Scientist: The binder covers a patch of helix and neighbouring strand on a DUF4286 domain-containing protein from Bacteroidales.

The target's sequence is: MFIFAIEIAEKKNKKTPQMIVFNTTFHVDAALHEEFVDYMLEVFIPIATRSGLLTSPRLSRVFGEEGEEGYSYAMEFTAADLATLEQWNNEESNRVVTPLLEKFREKVAGFSTVMQTISY

The starting minibinder, 86 residues long, is: LAKPGQTPYETLQLYRPNLMRIYLEALRLVMESDSPKEKKYLKRKYRKEFEESLKEFKKWLKENPGLMSDKELKQYTKPMEKFFKN

Structure prediction before any mutation:
Amino acid sequence: MFIFAIEIAEKKNKKTPQMIVFNTTFHVDAALHEEFVDYMLEVFIPIATRSGLLTSPRLSRVFGEEGEEGYSYAMEFTAADLATLEQWNNEESNRVVTPLLEKFREKVAGFSTVMQTISY
Amino acid sequence: LAKPGQTPYETLQLYRPNLMRIYLEALRLVMESDSPKEKKYLKRKYRKEFEESLKEFKKWLKENPGLMSDKELKQYTKPMEKFFKN
């Protein structure tokens, strides 16, 4: 039996202005990576930010494991808070994710990370 | 959660955003709470909802092969599962 080390958050989370970073890392087949980048810049980003709920788009190439076929890209957005990201997820995400998956099918795979900025 | 007449990709985008919704809602409520007992209750409640939604999604994916692999699903849910295990 293995016991995971659990870090208990004992501090109260006091409200301070914080931004949320929503990142999705995509792995894309090498044959399609240029088409993927063009699509992200010309179609995905404009639609994803149209409502104003997500801002500050940044598309980055991720250097990853050697010998891995294909390319990895990080698509970052900023939301004002978790409630705003939740709203975007509920009301807008299908508008961008469904067409992306239909266009690239299993040639693109992605996972998302939700992060909170540290003010200083 | 699947509805008659939807394409496989439309149905996929009912399940994936729903898992994210459950996670984001739980994360927000836990972060907003001042009570360790309430945080524990919220995590347990939303973990149950998350696991039920994930079970239904896995069943649907087995019936609709080629849309999302087990590896892709595990990668997608990993941060959510880690949150709910704590």

What is that surface like?

Colleague: It mixes hydrophobic side chains, such as L82, L85, V97 and L101, with polar and charged ones, such as E86, N89 and R105. The binder's first helix lies along it, while its third reaches the strand around target F111. All structures and effects on binding here are computed, not measured.

Scientist: Binder L27, in the first helix, rests against target L82. What does L27->F do?

Colleague: It is predicted to diminish binding sharply. The mutant has no reliable bound arrangement, so its contacts can't be read, but the ring may be too bulky here.

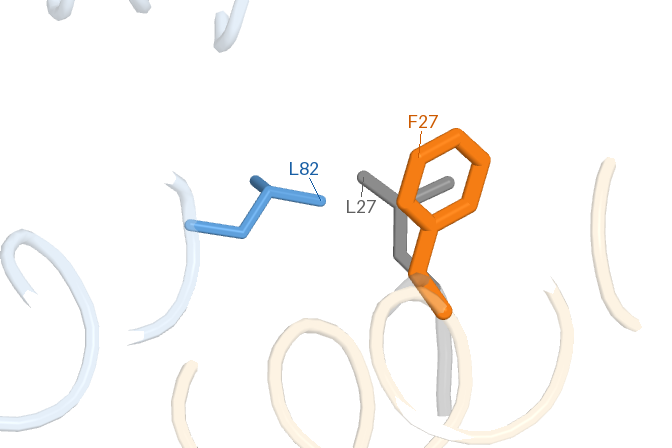
The L27->F edit beside target L82, with the old side chain in gray, the new one in orange and target residues in blue. Only one of the repeated predictions is pictured each time, with dashes for its possible hydrogen bonds; only those that persist from model to model count as bonds in the text.

Scientist: Binder E25 sits near target E86, a like charge. What about E25->A?

Colleague: The modelled interface holds level. Alanine only grazes E86, and removing the charge brings no benefit, suggesting that the repulsion costs little.

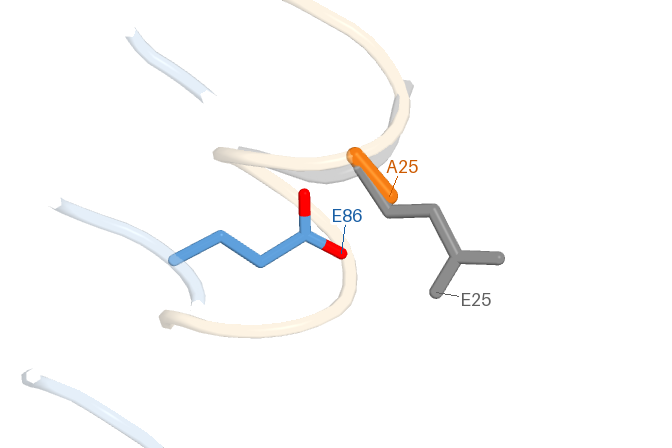
The E25->A edit with target E86.

Scientist: In the same helix, R28 lies against target L82 and A83 and forms a salt bridge with E86. How does R28->Y fare?

Colleague: It underperforms in silico. Tyrosine keeps only the L82 contact, and the binder shifts on the target. An uncharged ring probably cannot replace arginine's pairing with the acid.

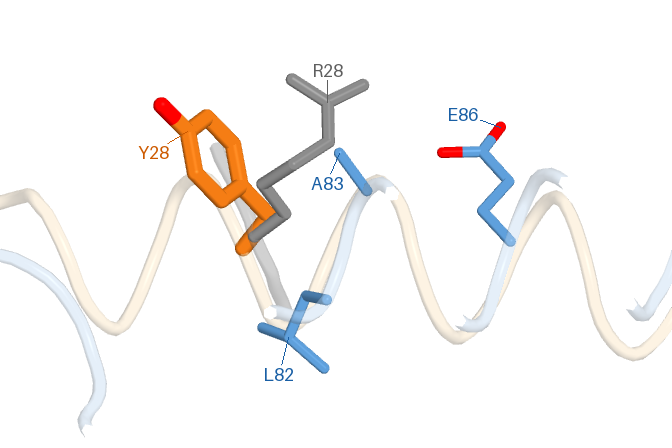
The R28->Y edit with target L82, A83 and E86.

Scientist: And R28->S, with a small polar residue taking over from that arginine?

Colleague: This is expected to be a weaker binder too. Serine also touches L82 without A83 or E86. Since large and small replacements both suffer, the lost reach and positive charge are the likely cause.

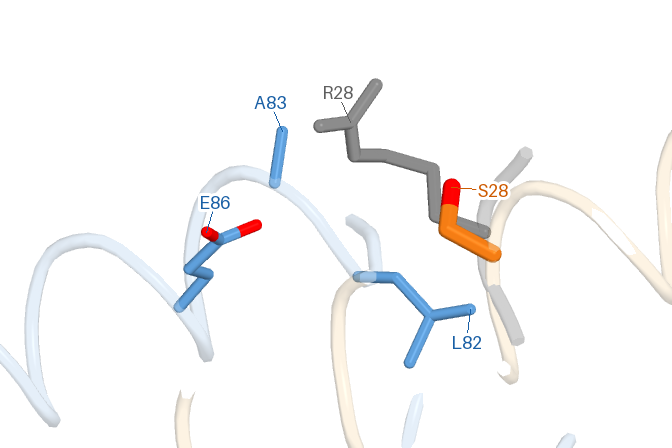
The R28->S edit with target L82, A83 and E86.

Scientist: Further along, binder M31 just brushes target Q116. What comes of M31->Y?

Colleague: There is no real predicted change. Tyrosine makes a hydrogen bond to Q116, but such a bond at the rim may be worth little more than the bonds to water it replaces.

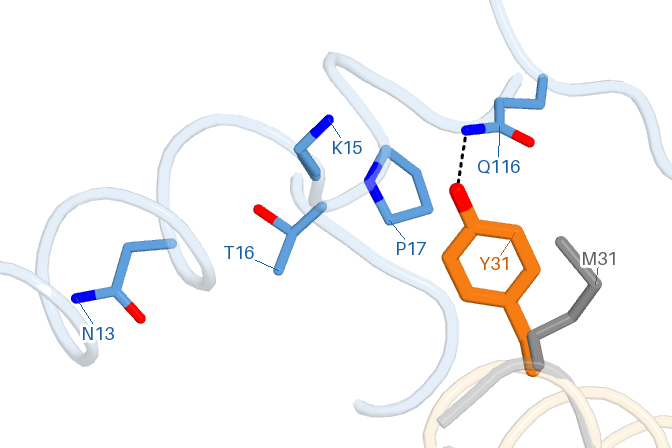
The M31->Y edit with target N13, K15, T16, P17 and Q116.

Scientist: L14, earlier in that helix, has no lasting contact with the target. What about L14->N?

Colleague: It gives a predicted gain and becomes the running best. Asparagine lightly touches target N94, and binder Q13 now lies against target L101. An amide may suit this polar neighbour better than leucine does, though so faint a contact is only a partial explanation.

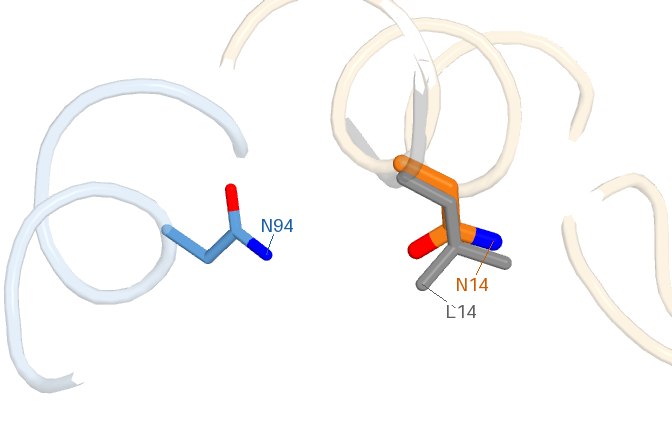
The L14->N edit with target N94.

Scientist: With N14 in place, the next mutant is P79->Q in the third helix, where proline skims target S112.

Colleague: The modelled interface improves greatly, and this edit is carried forward too. Glutamine rests on target T113 and hydrogen-bonds to the backbone of V114. Its long, amide-tipped side chain reaches a strand backbone group that proline cannot bond with, which probably helps anchor this helix. Removing proline may also relax the helix itself.

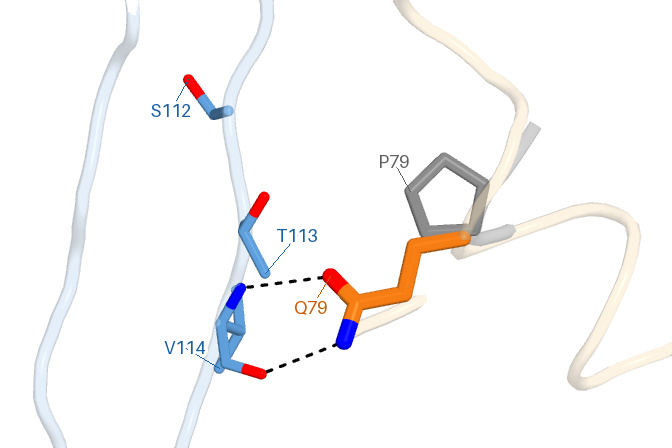
The P79->Q edit with target S112, T113 and V114.

Scientist: E72, also in the third helix, sits against A109 in a target loop. What happens with E72->R?

Colleague: That brings a large predicted loss against the running best. Arginine keeps A109, lies along target E106 and hydrogen-bonds to its backbone, while binder Q13 loses L101. The new contacts look favorable and don't explain the result. Perhaps the added length or reversed charge disturbs how the binder sits.

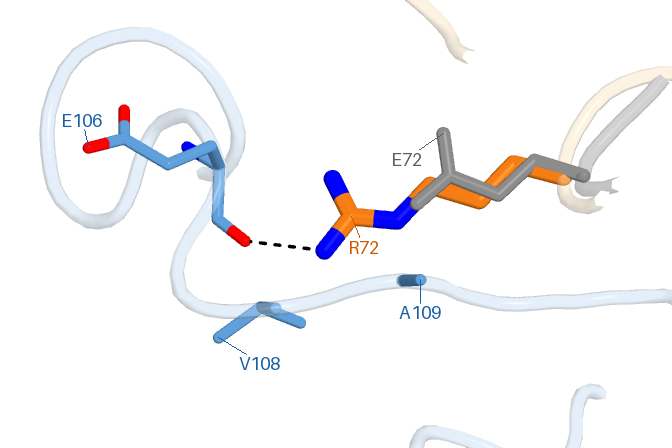
The E72->R edit with target E106, V108 and A109.

Scientist: In the running best, binder M31 grazes target L82 and Q116. What does M31->P do?

Colleague: It performs much the same in silico. Proline makes no consistent target contact. With tyrosine also neutral, this position seems to contribute little, even tolerating a residue that usually disrupts helices.

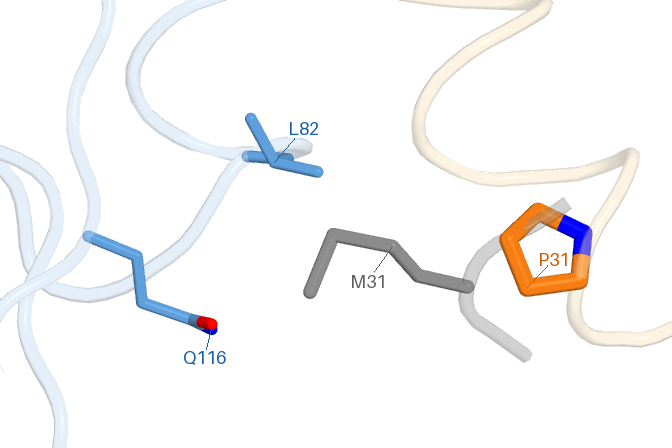
The M31->P edit with target L82 and Q116.

Scientist: Binder E25 is only just in contact with target E86 here. How about E25->L?

Colleague: Predicted binding is essentially unchanged. Leucine stays at the fringe of E86, while binder R28 gains closer packing against that acid. Hydrophobic bulk at 25 apparently finds little to cover.

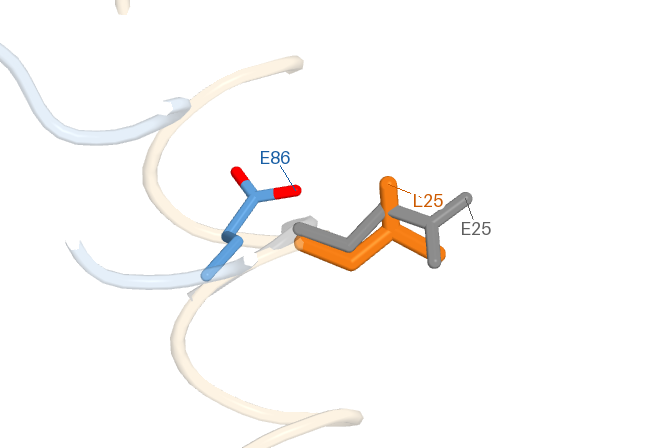
The E25->L edit with target E86.

Scientist: Y76, in the binder's third helix, lightly touches target G110 and F111. What is the outcome of Y76->V?

Colleague: The modelled interface deteriorates badly. Valine sits against F111, and binder R16 gains a hydrogen bond to the G110 backbone, so the contacts don't account for it. Tyrosine may support the binder's own packing, and branched valine is also less comfortable in a helix.

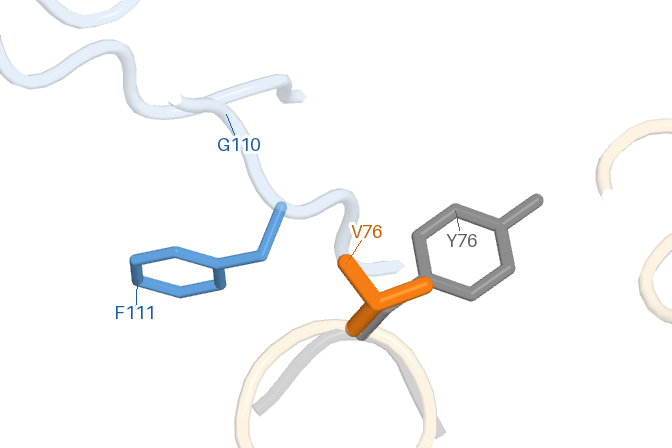
The Y76->V edit with target G110 and F111.

Scientist: And Y76->K, putting a long, charged chain in place of that ring?

Colleague: It underperforms the running best in silico. Lysine lies against G110 and F111 and hydrogen-bonds to the G110 backbone. Binder R16 gains a hydrogen bond to target S93 and contact with V97, while Q13 loses L101 and its hydrogen bond to N94. Both replacements change R16's contacts, hinting that the ring helps hold the helices in register.

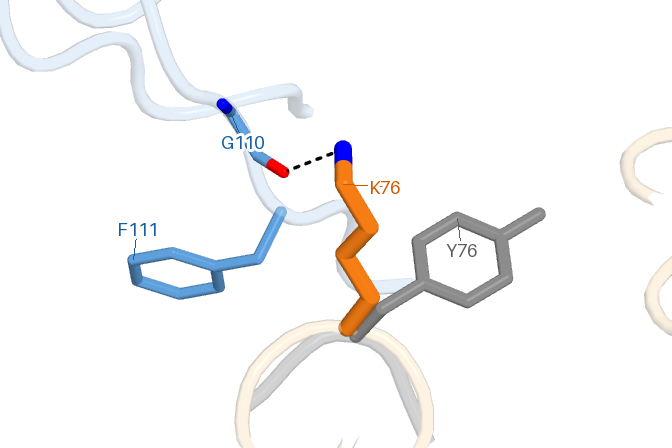
The Y76->K edit with target G110 and F111.

Scientist: P17, in the first helix, makes a backbone hydrogen bond to target N89. What about P17->A?

Colleague: This is expected to be a stronger binder, and it becomes the running best, joining N14 and Q79. The bond to N89 stays. Binder L12 now rests on target L101 and N14 hydrogen-bonds to N94, while Q13 gives up its L101 contact and its hydrogen bonds to N94. Alanine favors a regular helix, which may let these neighbours settle better.

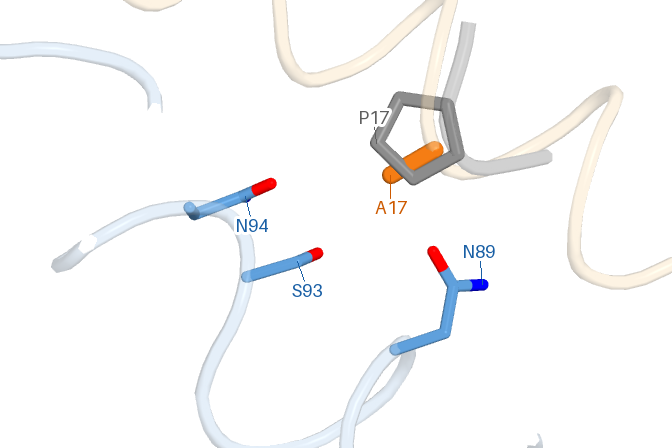
The P17->A edit with target N89, S93 and N94.

Scientist: So binder L12 now lies against target L101. What does L12->M do?

Colleague: The mutant ties with the running best in silico. Methionine keeps that contact, so either hydrophobic side chain seems adequate.

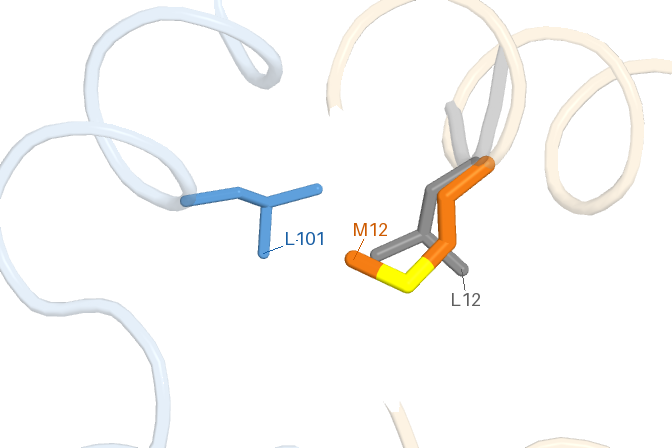
The L12->M edit with target L101.

Scientist: G66, in a binder loop, makes no regular contact with the target. And G66->H?

Colleague: There is neither a predicted gain nor a loss. Histidine just reaches target E106, probably too loosely to matter.

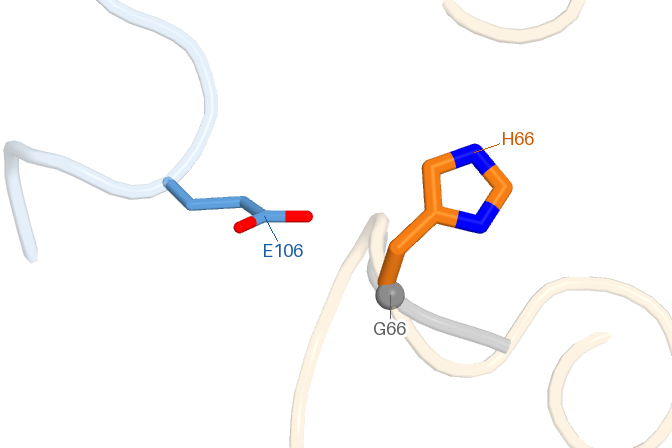
The G66->H edit with target E106.

Scientist: Binder L27 still rests on target L82. How does L27->A fare?

Colleague: The modelled interface is about as good as before. Alanine hardly reaches L82, but binder M31 now lies against it, possibly compensating. Set beside phenylalanine in the starting design, this suggests that the position tolerates shrinking better than added bulk.

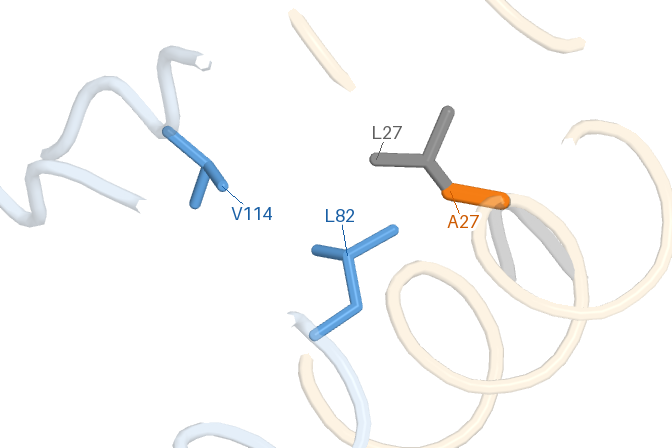
The L27->A edit with target L82 and V114.

Scientist: Y9, early in the first helix, contacts target L101, E102 and R105. What comes of Y9->D?

Colleague: Predicted binding stays about where it is. Aspartate still touches L101 and E102 and forms a salt bridge with R105. The charge pair may offset the loss of the ring's broad surface.

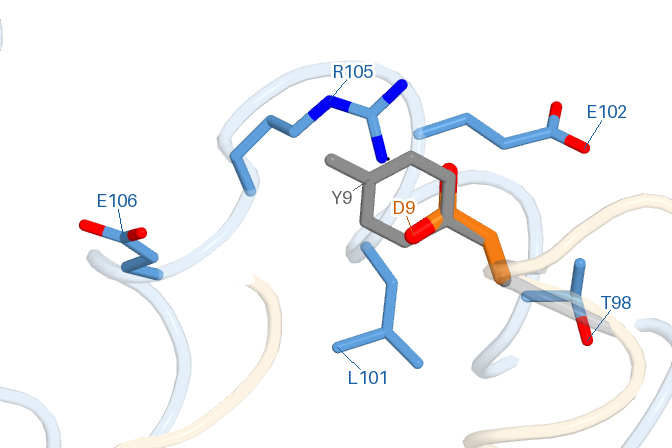
The Y9->D edit with target T98, L101, E102, R105 and E106.

Scientist: What about E25->M, where the binder's glutamate sits close to the like charge of target E86?

Colleague: It makes no appreciable difference in silico. Methionine only skims E86, as alanine and leucine do, reinforcing the idea that this position is peripheral.

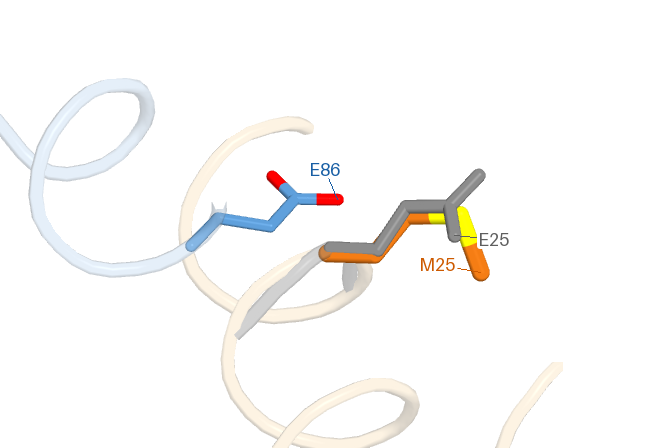
The E25->M edit with target E86.

Scientist: And E72->D, shortening the binder acid that rests on target A109?

Colleague: The modelled interface holds steady. Aspartate keeps the A109 contact. Given the result with arginine, either negative charge or modest size seems to suit this spot, though these mutants can't separate the two.

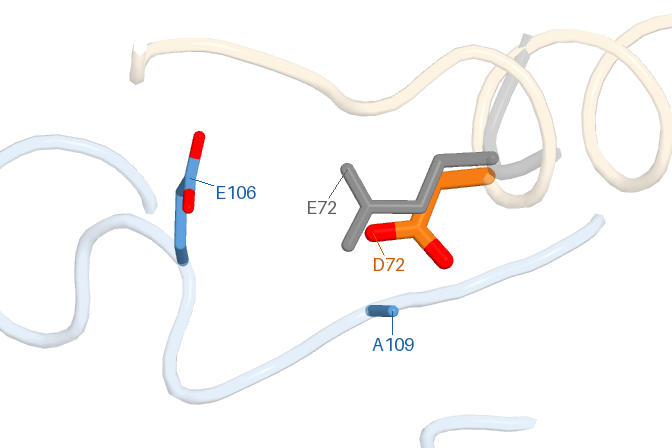
The E72->D edit with target E106 and A109.

Scientist: Which design comes out best overall?

Colleague: The one carrying L14->N, P79->Q and P17->A. It is expected to be a much stronger binder than the start, and its interface is predicted with confidence.

Its sequence is: LAKPGQTPYETLQNYRANLMRIYLEALRLVMESDSPKEKKYLKRKYRKEFEESLKEFKKWLKENPGLMSDKELKQYTKQMEKFFKN

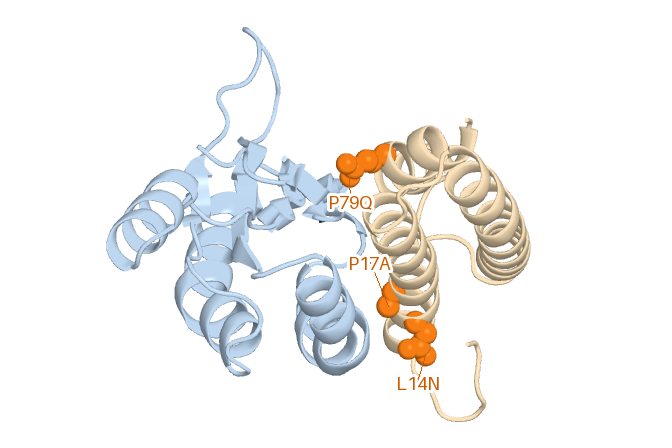
The whole final complex, with the target in pale blue, the binder in pale orange and the side chains that differ from the start as orange spheres.

Scientist: What does this target want from a binder, then?

Colleague: The predictions favor a first helix that covers the target's hydrophobic side chains and pairs with the polar ones between them. Binder L24 lies against target L85, E86 and V114, and Y23 against V114, though neither position is tested. Arginine is preferred at 28, where it meets target E86. Asparagine at 14 bonds to target N94, and alanine at 17 keeps the backbone bond to N89. Leucine or methionine at 12 covers target L101, and tyrosine or aspartate at 9 serves near R105.

In the third helix, they favor glutamine at 79 to reach the target's V114 backbone, the source of the largest predicted gain, along with tyrosine at 76 and an acidic residue at 72. Binder positions 25, 31 and 66 are indifferent to the edits tried. The choices to avoid are phenylalanine at 27, tyrosine or serine at 28, arginine at 72, valine or lysine at 76, and a return to proline at 17 or 79. An extra hydrogen bond alone is no assurance of a better modelled interface.